User: Which surface of this PqqD family protein from the Terrabacteria group does my minibinder cover?

Target: MKLKSSFVTHNTDAEHVMISVDSQAFSGLVRSNSTAAYIVEMLKAGATESQLVGACLERYEVDELEAQAGVAYVLEMLRAIDALDE

Starting binder: MSEEEYKRIADKFGLNILKKGMIEIAKAMDKEEFKEFLKEEYERADRILEKYDSENLKEYKEYVKEAIELLEKLSWEEFIEYLKNQ

This is the structural model for those sequences.
């Protein structure tokens, strides 16, 4: 799965934001914390759900169930705004 | 997933879809906190528009501006009702 190229991210030390530049798509703004932003950045290059879970386990203090639930949660939110190419 | 487990996941993998999730953010704040939040959102949209030409973000910025103006005119209760109808 991969983030659609019409979604662009703006990441600084203070904020993580995503918008769509496709006028026929999602109208609004997505704000995320650093954990969700990390998952979104990995999706720019494309990743499997298993790869996203593995990356979170290596980077954050989460157990496997939390990582699985967290990745699933982020993917569900991105699907709700049609942000993924699957 | 239990309600407590869902909240813990949503806190750790924080991703907010605005304006769709605006009512939930408002419920977590008082009127003055939410007014400051909207002013920050307006400024954020303005900064991002300097880098990206997005009609979707322009529409979001105008929505935020209108919401700020309504907060000047409406009671908190009336404003929450306005948000429910968006």

Expert: It pairs a strand with the target's Leu29 to Arg31 stretch and covers both flanks: a helical face bearing Tyr73 and Met77, and a sheet face bearing Val8, Val17 and Ile19. All structures and binding effects here are predicted, not measured.

User: Does L15I/N16D/E41D strengthen the binder's predicted hold? Its Leu15 touches target Val30, Ser32, Ala36 and Met77, while Asn16 pairs backbones with target Arg31 and Glu41 salt-bridges it.

Expert: Yes, predicted binding strengthens, making this the parent sequence for further substitutions. Ile15 touches target Val30, Tyr73, Val74 and Met77, Asp16 keeps the pairing, and Asp41 loses the bridge. Branched isoleucine may fit the helical face better, though its effect isn't isolated.

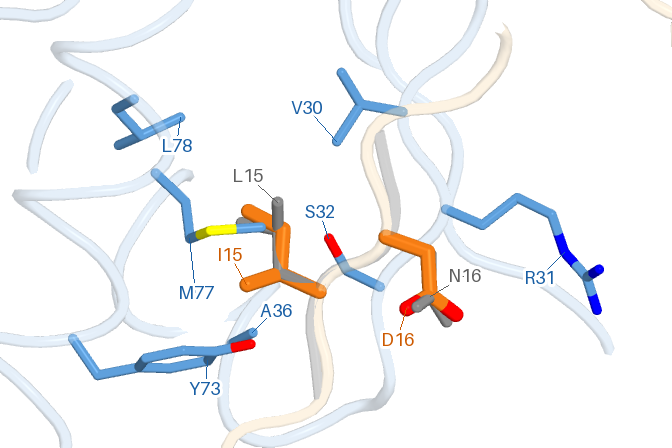
L15I/N16D near target Val30, Arg31 and Met77, with old side chains gray, new ones orange and target residues blue. In every panel, a dashed line is a polar contact in that particular model; the description keeps to bonds found in a majority of the models.

User: Is A10L/I15Y/I17M predicted to bring stronger binding than the parent sequence? Ala10 touches target Tyr73, Ile15 lies between strand and helix, and Ile17 meets target Phe26, Met77 and Ile81.

Expert: No, predicted binding weakens greatly, with no reliable pose. Tyrosine may be too large for position 15.

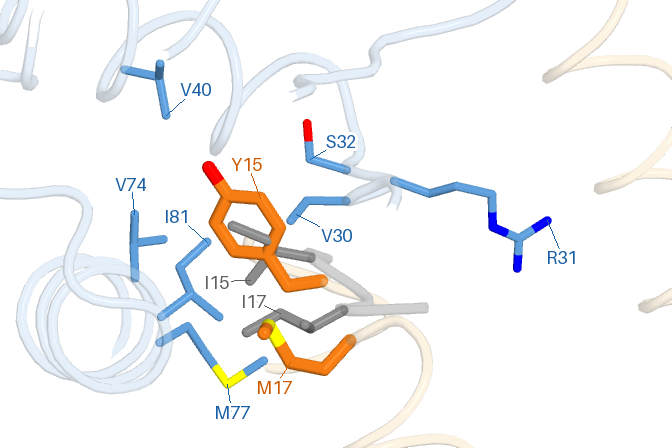
I15Y/I17M near target Val30, Met77 and Ile81.

User: G14N/I48N/N56I: good idea or bad? Gly14 hydrogen-bonds to target Asn33, Ile48 covers target Val17 and Ile19, and Asn56 bonds to the target backbone at Ser20, Asp22 and Phe26.

Expert: Bad idea; computed binding drops sharply and placement becomes uncertain. Possibly the swaps mismatch their surroundings, putting an amide against nonpolar residues and a hydrocarbon against polar backbone.

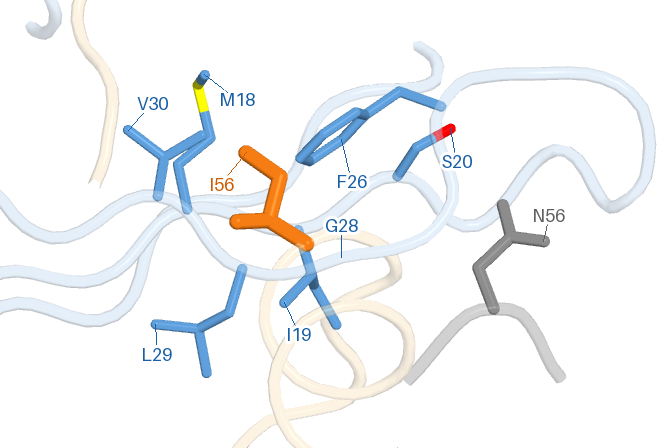
N56I laid onto the earlier pose, near target Ser20 and Phe26.

User: Is A10Q/D41S/I48E predicted to bind more poorly, as my colleague thinks? Ala10 touches target Tyr73, Asp41 grazes target Leu29 and Arg31, and Ile48 covers target Val17 and Ile19.

Expert: Yes, it is predicted to bind far more poorly, without a dependable pose. Burying glutamate's charge against the nonpolar sheet could be costly.

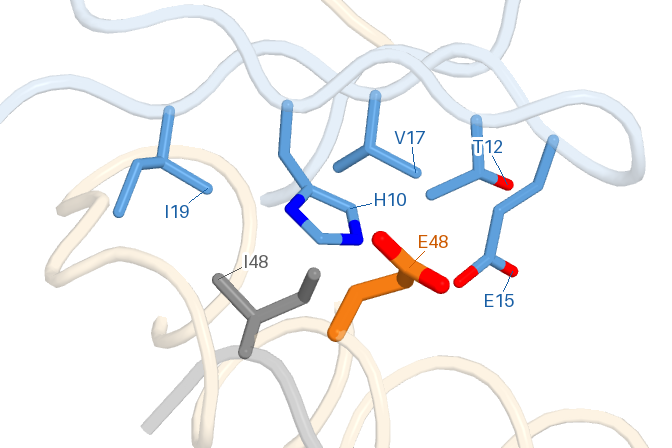
I48E laid onto the earlier pose, near target Glu15, Val17 and Ile19.

User: Does K12R/I17V/N56G strengthen the modelled hold? Lys12 contacts target Asn33, Thr35, Val62 and Glu66, Ile17 meets target Phe26, Met77 and Ile81, and Asn56 bonds to the target's Ser20 to Ser27 segment.

Expert: Yes, modelled binding strengthens, and this becomes the parent sequence. Arg12 keeps the salt bridge to target Glu66 and reaches Glu61's backbone, while Val17 lets go of target Ile81. Gly56 trades side-chain bonds for a backbone bond with target Gly28, perhaps because glycine allows a closer approach. Any of the three could be responsible.

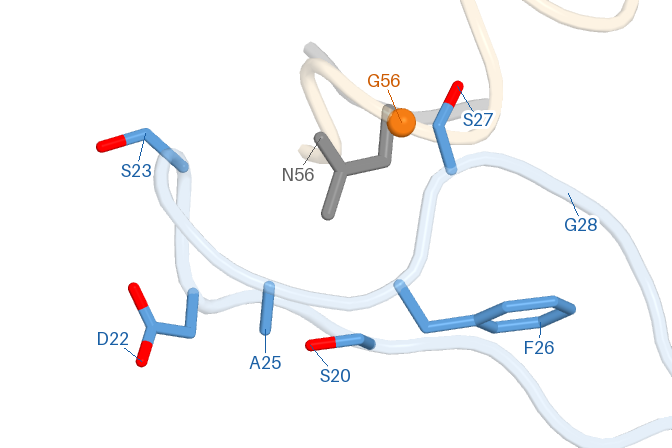
N56G near target Phe26, Ser27 and Gly28.

User: Is F13Y/I15L/G56N expected to bring stronger binding? Phe13 rests on target Thr35, Ile39 and Gly70, Ile15 on target Val30 and the helical face, and Gly56 bonds to target Ser27 and Gly28.

Expert: No, expected binding weakens greatly, and no convincing complex emerges. Leu15 and Asn56 both fit in the starting binder, so suspicion falls partly on burying tyrosine's hydroxyl.

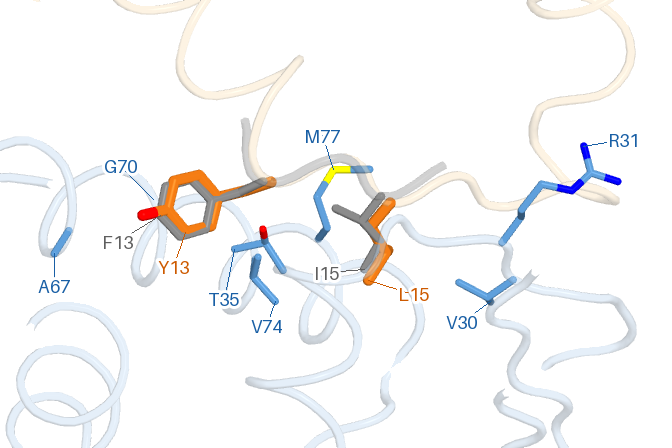
F13Y/I15L near target Val30, Thr35 and Gly70.

User: R47L/G56I: good or bad for predicted binding? Arg47 salt-bridges target Glu15, and Gly56 bonds to target Ser27 and Gly28.

Expert: Bad; predicted binding falls steeply, leaving the pose unresolved. Leucine cannot form that bridge, and isoleucine may crowd the target loop.

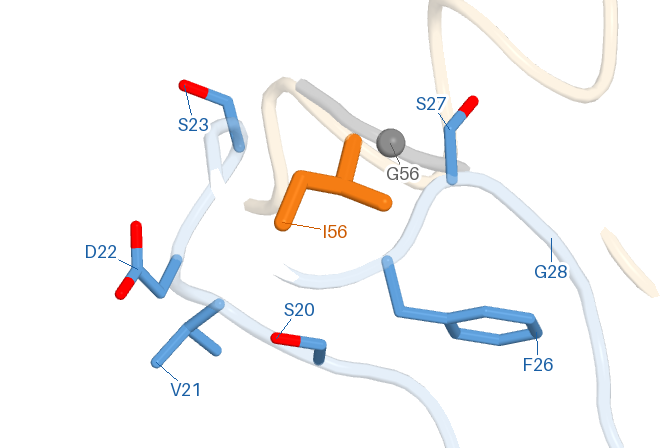
G56I near target Ser27 and Gly28.

User: My colleague thinks M1V/A10W is predicted to bind more poorly. Is that so? Met1 only brushes target Ala69, and Ala10 sits against target Tyr73.

Expert: Yes, far more poorly in the prediction, with no trustworthy placement. Tryptophan probably needs more room than alanine's site offers.

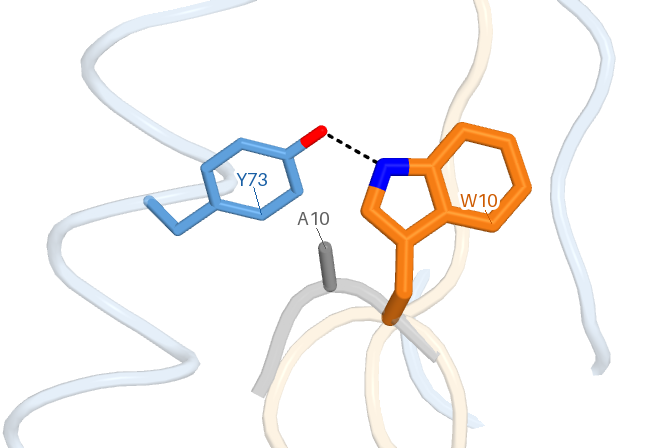
A10W beside target Tyr73.

User: Does R12K/I15L/G21A tighten the computed hold? Arg12 bonds to target Asn33, Glu61 and Glu66, Ile15 touches target Val30 and the helical face, and Gly21 has no lasting contact.

Expert: No, computed binding gets much weaker, and the pose is uncertain. Two substitutions restore starting residues, so contacts hardly explain a loss this large. Alanine might strain the binder's loop.

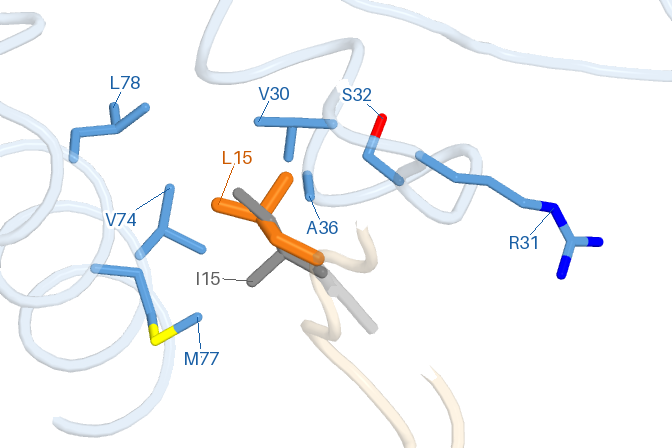
I15L near target Val30, Val74 and Met77.

User: Is I9S/R12H/F37H expected to outbind the parent sequence? Ile9 lies on target Glu66, Ala69 and Tyr73, Arg12 bonds to target Asn33, Glu61 and Glu66, and Phe37 grazes target Arg31.

Expert: No, predicted binding weakens. Ser9 loses steady contact, His12 keeps only its backbone bond to target Asn33, and His37 remains peripheral. Binder Tyr6 and Ala10 also leave target Tyr73, suggesting that the binder's first helix loosens.

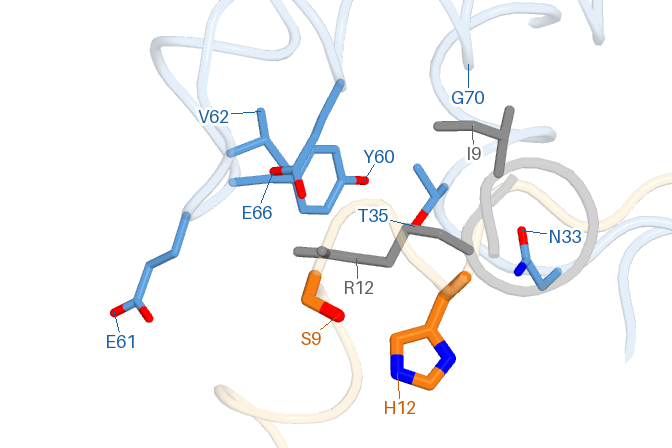
I9S/R12H near target Asn33, Glu61 and Glu66.

User: G14R/I15L/K51Y: good idea or bad? Gly14 bonds to target Asn33, Ile15 touches target Val30 and the helical face, and Lys51 skims target His10.

Expert: Bad idea; modelled binding drops sharply, with no settled pose. Both variants replacing Gly14 fare badly, so this loop may need glycine, although neither changes it alone.

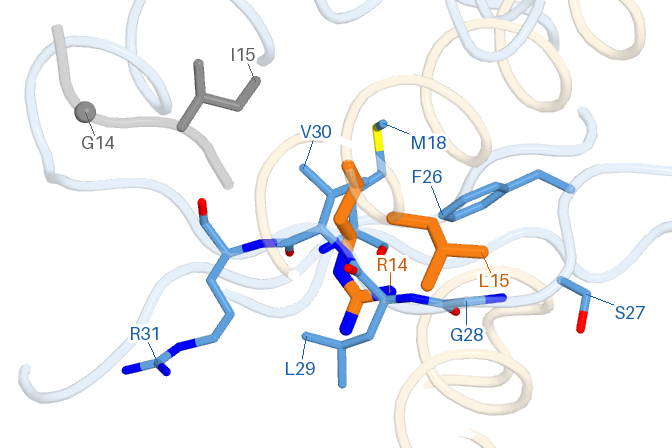
G14R/I15L laid onto the earlier pose, with target Leu29, Val30 and Arg31.

User: Is R47Y/Y52I predicted to be weaker, as my colleague suspects? Arg47 salt-bridges target Glu15, and Tyr52 covers target Val8 and Ile19.

Expert: Yes, computed binding gets much weaker. Tyr47 merely brushes target His10, Ile52 keeps only target Ile19, and Gly56 loses its bond to target Gly28. Lost charge pairing and reduced sheet coverage may both matter.

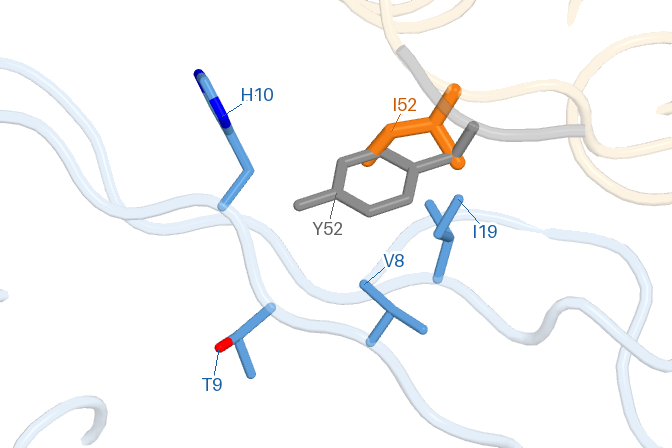
Y52I near target Val8 and Ile19.

User: Does R12M/I15E/D41N strengthen the modelled hold? Arg12 salt-bridges target Glu66, Ile15 touches target Val30, Val74 and Met77, and Asp41 grazes target Leu29 and Arg31.

Expert: No, the variant is predicted to be far weaker and cannot be placed reliably. Glutamate would bring charge into a hydrophobic site, and methionine cannot replace the bridge.

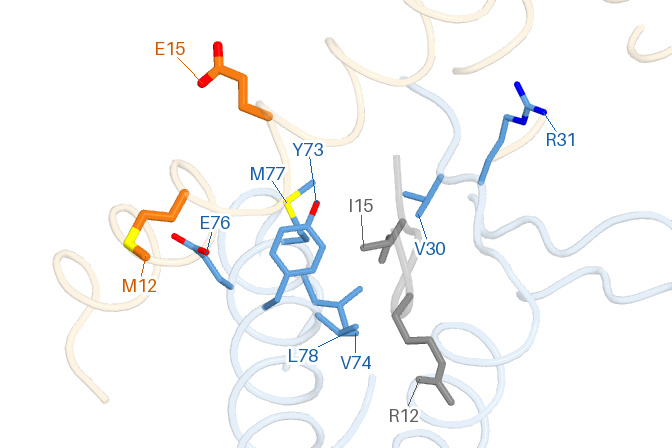
R12M/I15E laid onto the earlier pose, with target Val30, Val74 and Met77.

User: Is K51H/Y52L predicted to bring stronger binding? Lys51 skims target His10, and Tyr52 covers target Val8 and Ile19.

Expert: No, predicted binding weakens greatly. His51 makes no stable contact. Leu52 keeps both partners, yet binder Glu55, Gly56 and Leu57 lose contacts with target Ser23, Gly28 and Leu29, respectively. Tyrosine may help position the following helix, since both its replacements accompany loss of the Gly28 bond.

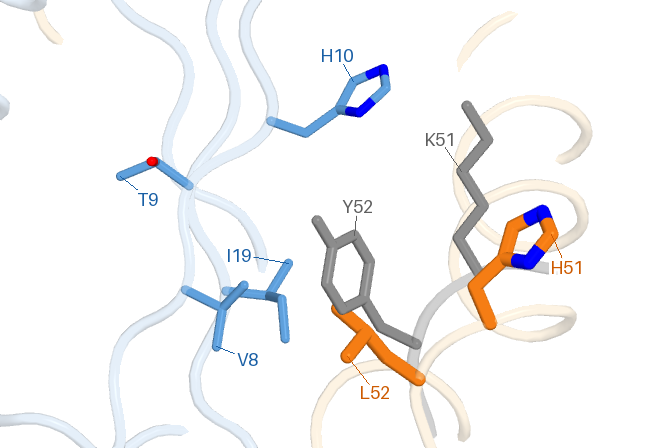
K51H/Y52L near target Val8, His10 and Ile19.

User: I9F/A10K/R12K: good or bad? Ile9 lies on target Glu66, Ala69 and Tyr73, Ala10 shares that tyrosine, and Arg12 bonds to target Asn33, Glu61 and Glu66.

Expert: Bad; expected binding drops. Phe9 loses target Glu66, Lys10 leaves target Tyr73, and Lys12 keeps the salt bridge but misses target Glu61. The larger residues at 9 and 10 may fit the helical face less closely.

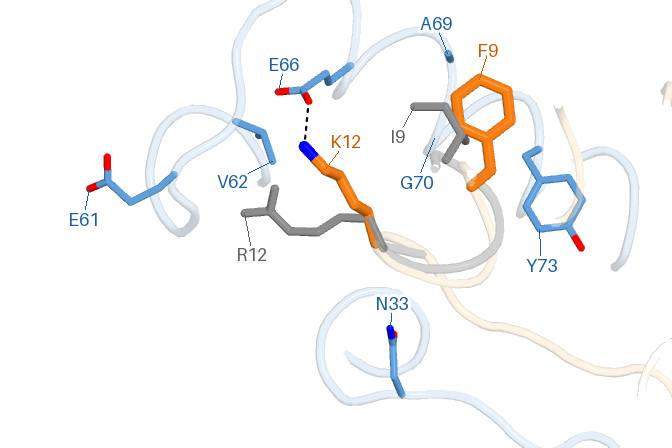
I9F/R12K near target Glu61, Glu66 and Tyr73.

User: My colleague thinks F37M/E55K is predicted to bind more poorly. Is that true? Phe37 grazes target Arg31, and Glu55 touches target Ser23.

Expert: No, it is predicted to bind more strongly and becomes the parent sequence. Met37 rests against target Arg31, which also gains a salt bridge from Asp16 and packing from Asp41. Lys55 still touches target Ser23, and binder Arg8 regains a bridge to target Glu66. Flexible methionine may help seat Arg31, although the charge reversal could also contribute.

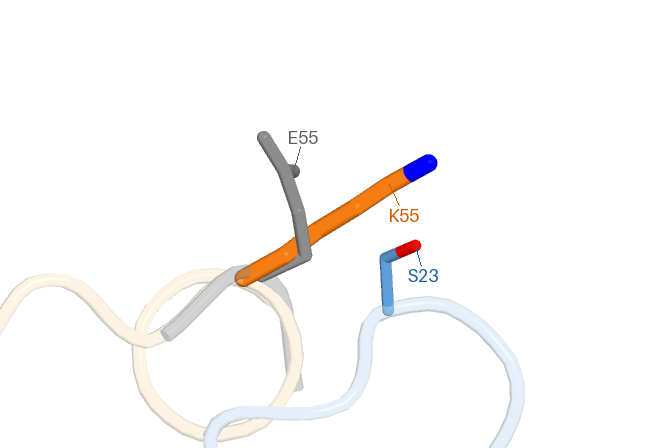
E55K beside target Ser23.

User: Does R12A/V17I/L18Y strengthen the predicted hold? Arg12 bonds to target Asn33, Glu61 and Glu66, Val17 touches target Phe26, Val30 and Met77, and Leu18 pairs backbones with target Leu29.

Expert: No, modelled binding gets much weaker. Ile17 reaches target Ile81 and Tyr18 hydrogen-bonds to target Arg31, but that arginine loses its Asp16 bridge and Asp41 packing. Ala12 retains only the backbone bond to target Asn33. The lost charge pairs plausibly outweigh the gains.

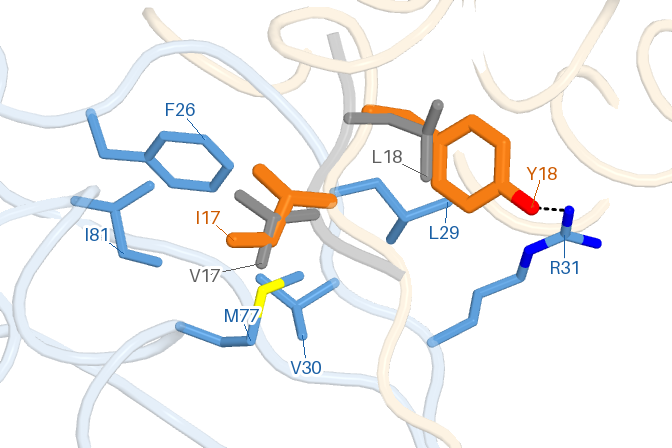
V17I/L18Y near target Leu29, Arg31 and Ile81.

User: Which design comes out best, and what does this target want?

Expert: The best carries K12R/L15I/N16D/I17V/F37M/E41D/E55K/N56G, with a confidently modelled interface and far better predicted binding than the start.

Final binder: MSEEEYKRIADRFGIDVLKKGMIEIAKAMDKEEFKEMLKEDYERADRILEKYDSKGLKEYKEYVKEAIELLEKLSWEEFIEYLKNQ

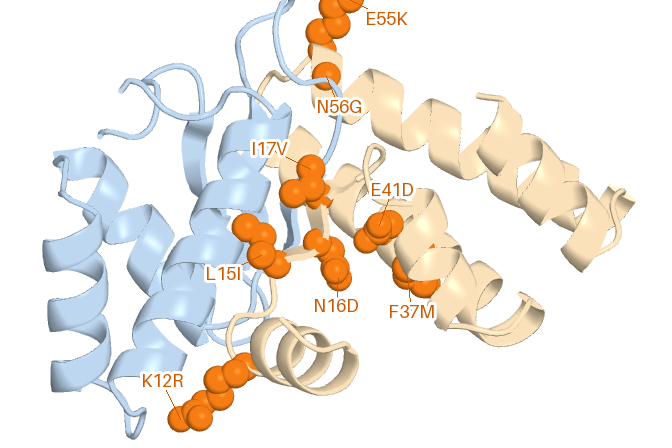
The final complex, with the target pale blue, the binder pale orange and side chains that differ from the start as orange spheres.

Substitutions always come in groups here, so individual preferences are inferences. The predictions favor backbone bonds from binder positions 14, 16 and 18 to target Asn33, Arg31 and Leu29, with glycine at 14 and hydrophobic Phe13, Ile15 and Val17 alongside. On the helical face, they favor Ile9 and a small Ala10 against target Tyr73, plus Arg12 reaching target Glu61 and Glu66.

Across the sheet, they favor Asp16, Met37 and Asp41 around target Arg31, Arg47 opposite target Glu15, Ile48 and Tyr52 over the nonpolar patch, and Gly56 against the target loop. They disfavor bulk at binder positions 10 and 14, aromatic or charged residues at 15, polar residues at 48, aliphatic replacements for Tyr52, isoleucine at 56, and giving up the salt bridges at 12 and 47.